Q: What surface of the target does the binder cover?

A: The site lies on the BAR domain of human ACAP1 (Arf-GAP with coiled-coil, ANK repeat and PH domain-containing protein 1). It is mostly helical, joining residues near the N-terminus with a stretch much later in the chain. All structures and binding effects described here are computed, not measured.

Q: The target sequence is: MTVKLDFEECLKDSPRFRASIELVEAEVSELETRLEKLLKLGTGLLESGRHYLAASRAFVVGICDLARLGPPEPMMAECLEKFTVSLNHKLDSHAELLDATQHTLQQQIQTLVKEGLRGFREARRDFWRGAESLEAALTHNAEVPRRRAQEAEEAGAALRTARAGYRGRALDYALQINVIEDKRKFDIMEFVLRLVEAQATHFQQGHEELSRLSQYRKELGAQLHQ

The starting design, a 65-residue minibinder, is: MTEKERKEIRKKLYKKLKKLFDEDDKLYFELFKKNGGKLTKEDKKELEKIEKKIDETTKELNENS

Structure prediction before any mutation:
Amino acid sequence: MTVKLDFEECLKDSPRFRASIELVEAEVSELETRLEKLLKLGTGLLESGRHYLAASRAFVVGICDLARLGPPEPMMAECLEKFTVSLNHKLDSHAELLDATQHTLQQQIQTLVKEGLRGFREARRDFWRGAESLEAALTHNAEVPRRRAQEAEEAGAALRTARAGYRGRALDYALQINVIEDKRKFDIMEFVLRLVEAQATHFQQGHEELSRLSQYRKELGAQLHQ
Amino acid sequence: MTEKERKEIRKKLYKKLKKLFDEDDKLYFELFKKNGGKLTKEDKKELEKIEKKIDETTKELNENS
């Protein structure tokens, strides 16, 4: 969001301030829409990932079943055991990546939508209710004949009360707008950072697994060329 | 000035404005009730002091926003 609130205009309830509020509200609405879309995309990503894991585990079982064909063969049994152990370890790491991704979506994005915007929504409601009360008091004050001195004085006092209430609510709303500006920047960056860190962990584990196979791959290659 | 320092200044100014709004509202209501719906010249001067402080604090808030 790039709209800068002017608190002098805010306390005066100026047309410029009202225009700024409308722009902010449109930007927050768009943010909510994009966050909800991201959660839906995340659900699809996780479903596809879990389908991949299920299919991959079935594939590993199929490889294991090849070892049961015919008489026992020690070289084949060792090859398939080492290969399937490595494949299952990789799949376990991938399952951990999906779990981390799901947790990150819940902690960073779902929480922002459901709880992080609560203060903004409450302050918005209170602000617009106060704006309606102020407008009603302004209209009434303008309609009271000045020759009715007591009624005119009472209308002025009611207007002052409505204006004080409006100022408090407008300040609360401006505070919540600043809170949302901070939350969207840091929560989104934290979300992306946690995703990248989970990916880095997954690839590090994969690299370590391949490194453990390095000696066996060399030995098997030598055996097969004999 | 860092953005973190500016944020702390804004937080203090918000709190100060909330207190000033509360003081203004309480003082107005007490003076209005005490005088049967009419404010004396001295009452209006007291309210003006608070309103000036509100104006000054609001300017500071804009400067740090």

If binder mutations Y28V and K38R were the only differences from this parent, would binding remain the same?

A: Yes, it is predicted to stay just as poor. Y28V trims an aromatic ring from helix 1, and K38R keeps a positive charge in the loop. Neither parent nor mutant can be placed reliably on the target, so the starting design remains the parent.

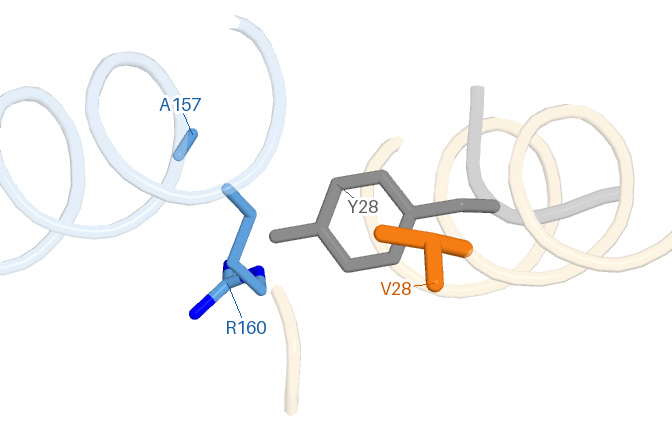
Binder mutation Y28V near target A157 and R160, with the old side chain gray, the new one orange and target residues blue. In every panel, a dashed line is a polar contact in that particular model; the text follows the consensus of the predictions, so the two can differ.

Q: Does the F21H, L47E mutant represent an improvement in binding?

A: No, predicted binding is neither better nor worse. A hydrophobic side chain on each binder helix turns polar, and the pose stays uncertain. Both mutations are dropped.

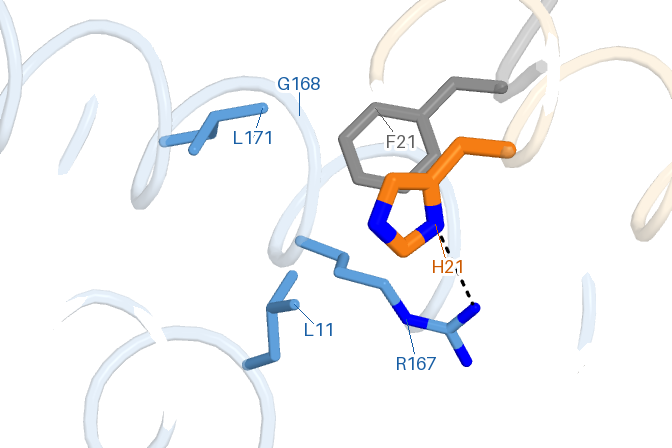
Binder mutation F21H with target L11, R167, G168 and L171.

Q: Does T58N compromise recognition of the target?

A: No, modelled recognition is as poor as before. Trading a small hydroxyl-bearing side chain in helix 2 for an amide yields no dependable interface, and the parent stays.

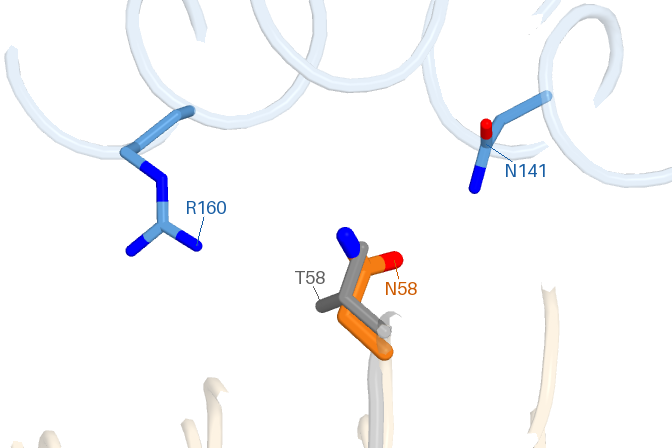
Binder mutation T58N, with the old binder overlaid on the new pose, near target N141 and R160.

Q: Is the Y28E, L61I mutant a weaker or stronger partner?

A: Apparently neither, by prediction. Helix 1 gains an acid and helix 2 a beta-branched side chain, but there are still no trustworthy contacts to compare. Neither is kept.

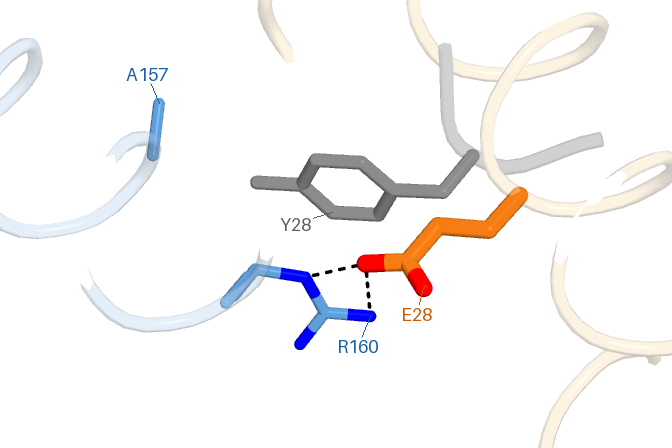
Binder mutation Y28E with target A157 and R160.

Q: Would K18I be worth keeping for binding purposes?

A: Not especially; computed binding stays equally poor. Replacing this helix 1 charge with a branched hydrocarbon leaves the binder's placement unresolved, so the parent is unchanged.

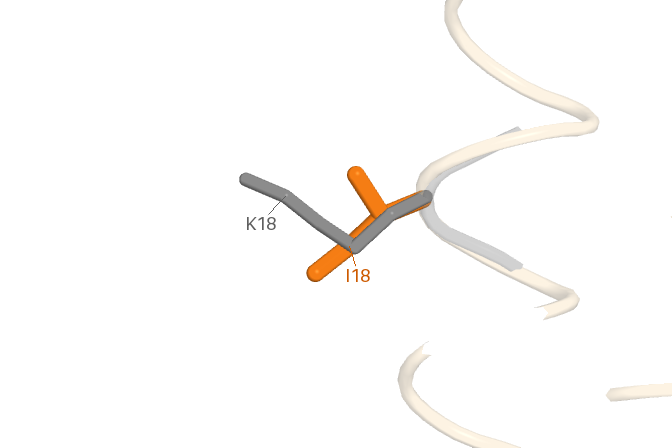
Binder mutation K18I, with the old binder overlaid on the new pose and no target residue close enough to draw.

Q: What is the verdict on L17V with D24W: tighter, looser or the same?

A: The same, as modelled. Shortening one helix 1 side chain and swapping an acid for a bulky indole does not settle the pose. Both are set aside.

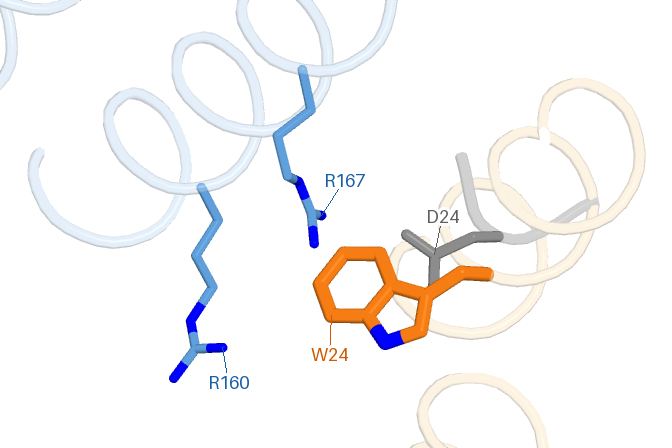
Binder mutation D24W with target R160 and R167.

Q: If Y14I and T58A were the only differences from the parent, would binding remain the same?

A: No, it is predicted to increase. The binder now takes a definite position, with I14 in helix 1 against target L175 and A58 in helix 2 against target E8. Smaller nonpolar side chains may let the helices sit closer to the target, and alanine also favors a helix more than threonine does. The mutations arrive together, so neither can be credited alone. This mutant becomes the parent.

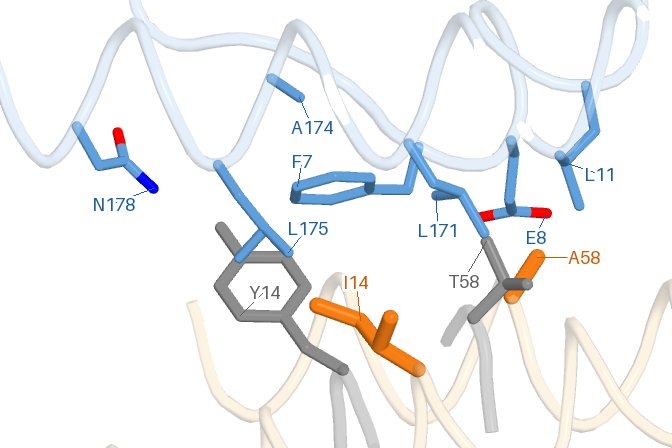
Binder mutations Y14I and T58A with target residues including F7, E8, L171 and L175.

Q: Does the K18Y mutant represent an improvement in binding?

A: Yes, a large predicted improvement. In the parent, K18 in helix 1 forms a salt bridge with target D172. Tyrosine keeps that partner through a hydrogen bond and also lies against target L171 and L175. Elsewhere, binder D24 gains a salt bridge with target R167.

Tyrosine probably suits this spot because it serves both a hydrophobic patch and the acid beside it. Isoleucine offers no side-chain hydrogen bond, but K18I was made in a parent with no settled pose, so the comparison is unequal. K18Y is carried forward.

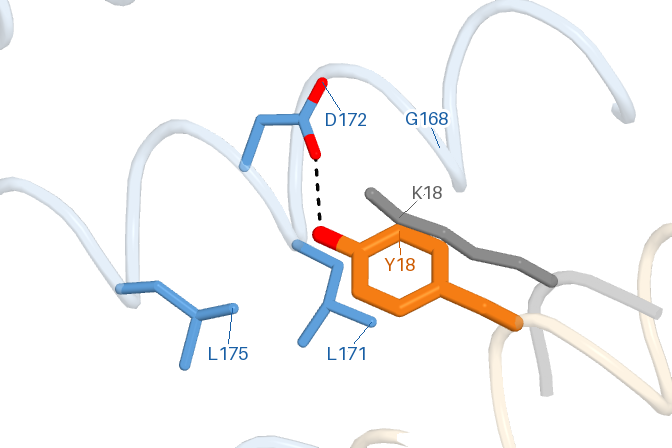
Binder mutation K18Y with target G168, L171, D172 and L175.

Q: Do L61I and N62Y compromise recognition?

A: Yes, predicted recognition suffers badly. In the parent's helix 2, L61 rests on target F7. Binder N62 nestles against target D6 and F7, and hydrogen-bonds to D6, E8 and the backbone of F7. The mutant no longer docks reliably. A bulky tyrosine probably cannot reproduce the small amide's network, though isoleucine's altered branching may also matter. The parent stays.

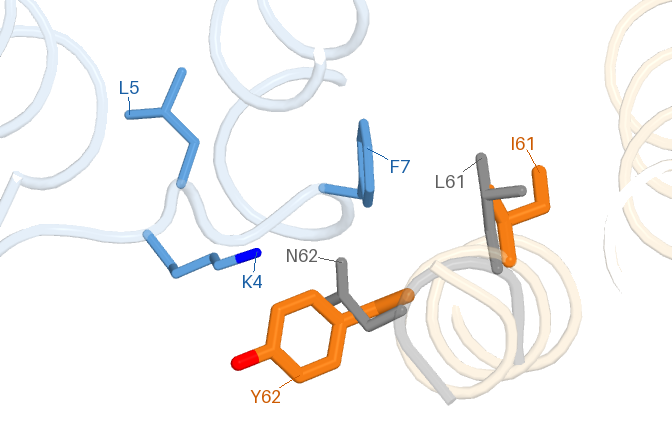
Binder mutations N62Y and L61I, with the old binder overlaid on the new pose, near target K4, L5 and F7.

Q: Is the D24Y, N62H mutant a weaker or stronger partner?

A: Much weaker, the prediction suggests, and its placement becomes uncertain. D24Y removes the helix 1 charge that pairs with target R160 and R167, while N62H replaces the amide that bonds to target D6, F7 and E8. Both mutants lacking N62 lose their pose, which suggests that it matters, but each carries a second mutation. Neither change is kept.

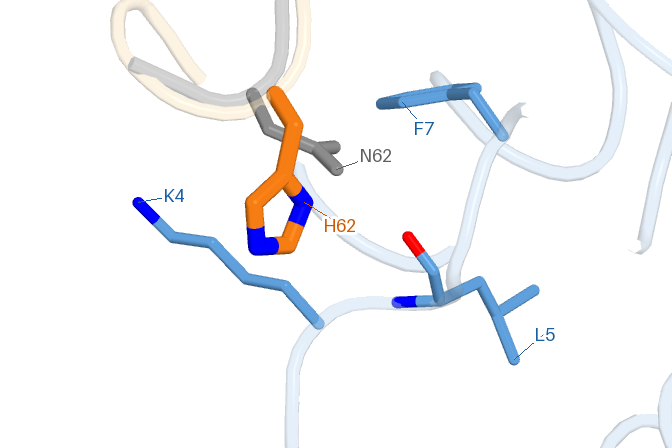
Binder mutation N62H, with the old binder overlaid on the new pose, near target K4, L5 and F7.

Q: Would F29Q and F32Q be worth keeping for binding purposes?

A: Yes, predicted binding improves with them. In helix 1, F29 only grazes target T161, and F32 leans on target A157. Afterwards Q29 has no lasting contact and Q32 just brushes A157, while binder L47 gains contact with target R160. Polar side chains may suit this edge of the interface, but the local contacts do not explain the gain. The pair joins the parent.

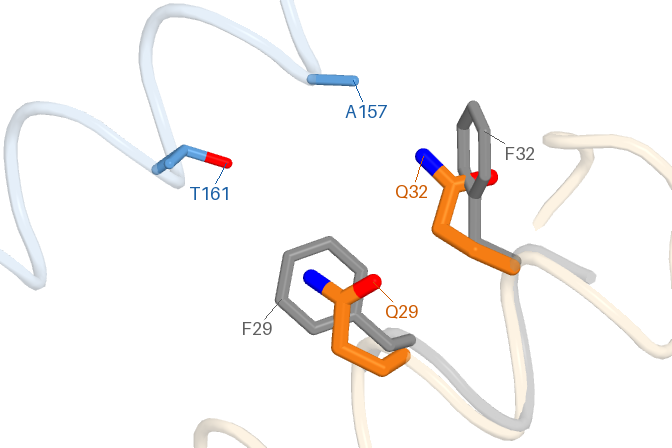
Binder mutations F32Q and F29Q with target A157 and T161.

Q: And the verdict on S65Q: tighter, looser or the same?

A: About the same, as computed. At the binder's C-terminus, serine hardly reaches target K4 and F7. Glutamine lies against both and hydrogen-bonds to the backbone of target L5. Contacts from a flexible chain end may add little, and S65 stays.

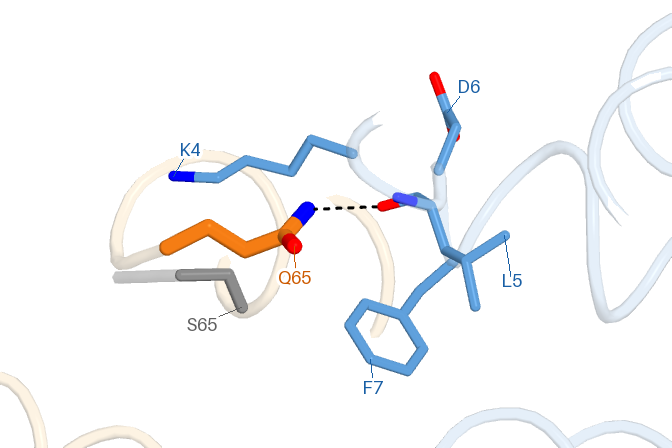
Binder mutation S65Q with target K4, L5, D6 and F7.

Q: If Y28F and Q32F were the only differences from the parent, would binding remain the same?

A: Yes, it is expected to stay about the same. Binder Y28 rests on target R160; F28 keeps that contact and adds target A157, which the restored F32 touches more fully than Q32 does. Binder Y18 gains packing against target D172, and binder E51 switches its salt bridge from target R167 to R160. The hydroxyl of Y28 and the glutamine at 32 both seem dispensable, unless the two effects cancel. The parent is retained.

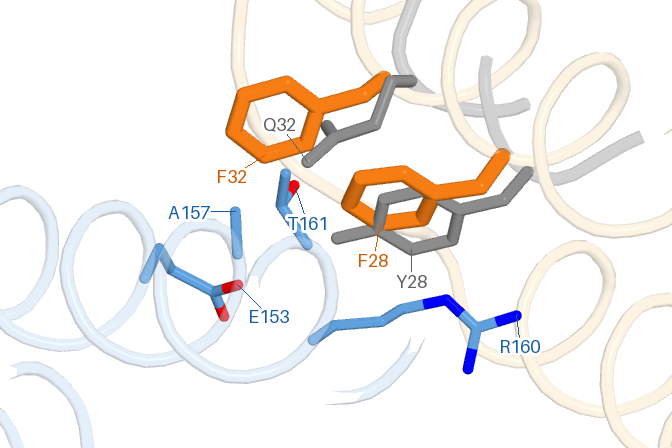
Binder mutations Y28F and Q32F with target E153, A157, R160 and T161.

Q: Does the Y28E, L61F mutant represent an improvement in binding?

A: No, a large predicted regression. Binder E28 still lies against target R160 and adds a salt bridge to it, and binder Q32 gains a hydrogen bond to the same arginine. F61, like L61, touches target F7. However, binder D24 loses its salt bridge with R160, binder L47 loses its contact with R160, and binder Y18 comes off target L175.

The new acid may draw R160 away from its partners, or the larger F61 may shift the binder. The earlier Y28E mutant, also a double and lacking a reliable pose, cannot decide between these. Both mutations are dropped.

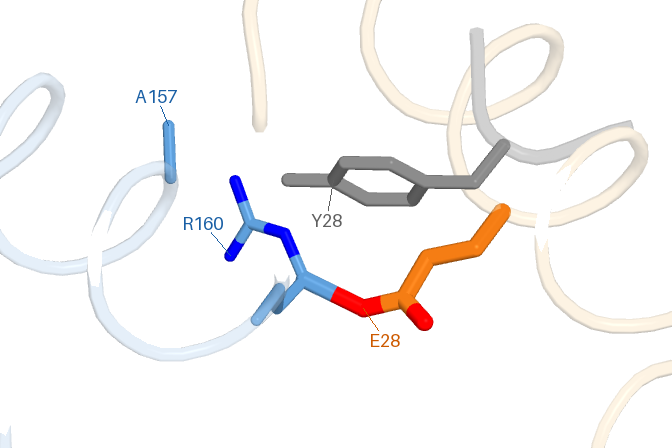
Binder mutation Y28E beside target A157 and R160.

Q: Which design is best overall?

A: The one carrying Y14I, K18Y, F29Q, F32Q and T58A. It is predicted to bind far better than the start, with moderate confidence in its interface. Its sequence is: MTEKERKEIRKKLIKKLYKLFDEDDKLYQELQKKNGGKLTKEDKKELEKIEKKIDETAKELNENS

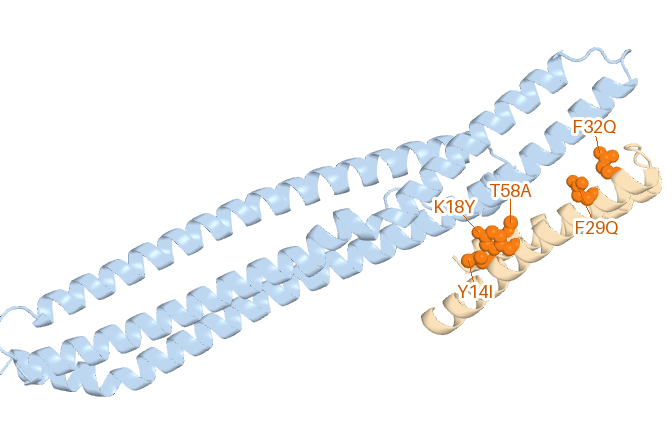
The whole final complex, with the target pale blue, the binder pale orange and side chains that differ from the start as orange spheres.

Q: What does this target want from a binder?

A: The predictions favor covering three patches. The first, around target L171 and L175, takes hydrophobic side chains at binder I14, L17 and F21, plus Y18, which also hydrogen-bonds to target D172. The second, target R160 and R167, takes acids at binder D24, D25 and E51, with an aromatic ring at 28 and the leucine at 47 lying against R160. The third, target D6, F7 and E8, takes a small A58, an aliphatic L61 and the amide of N62.

Binder positions 29 and 32 can be polar, and a longer side chain at 65 brings no clear gain. The predictions argue against rings at 62, removing the acid at 24, placing an acid at 28 or reshaping L61, though each warning rests on paired mutations. They also favor judging a new contact by what it displaces, since an added salt bridge can accompany much weaker modelled binding.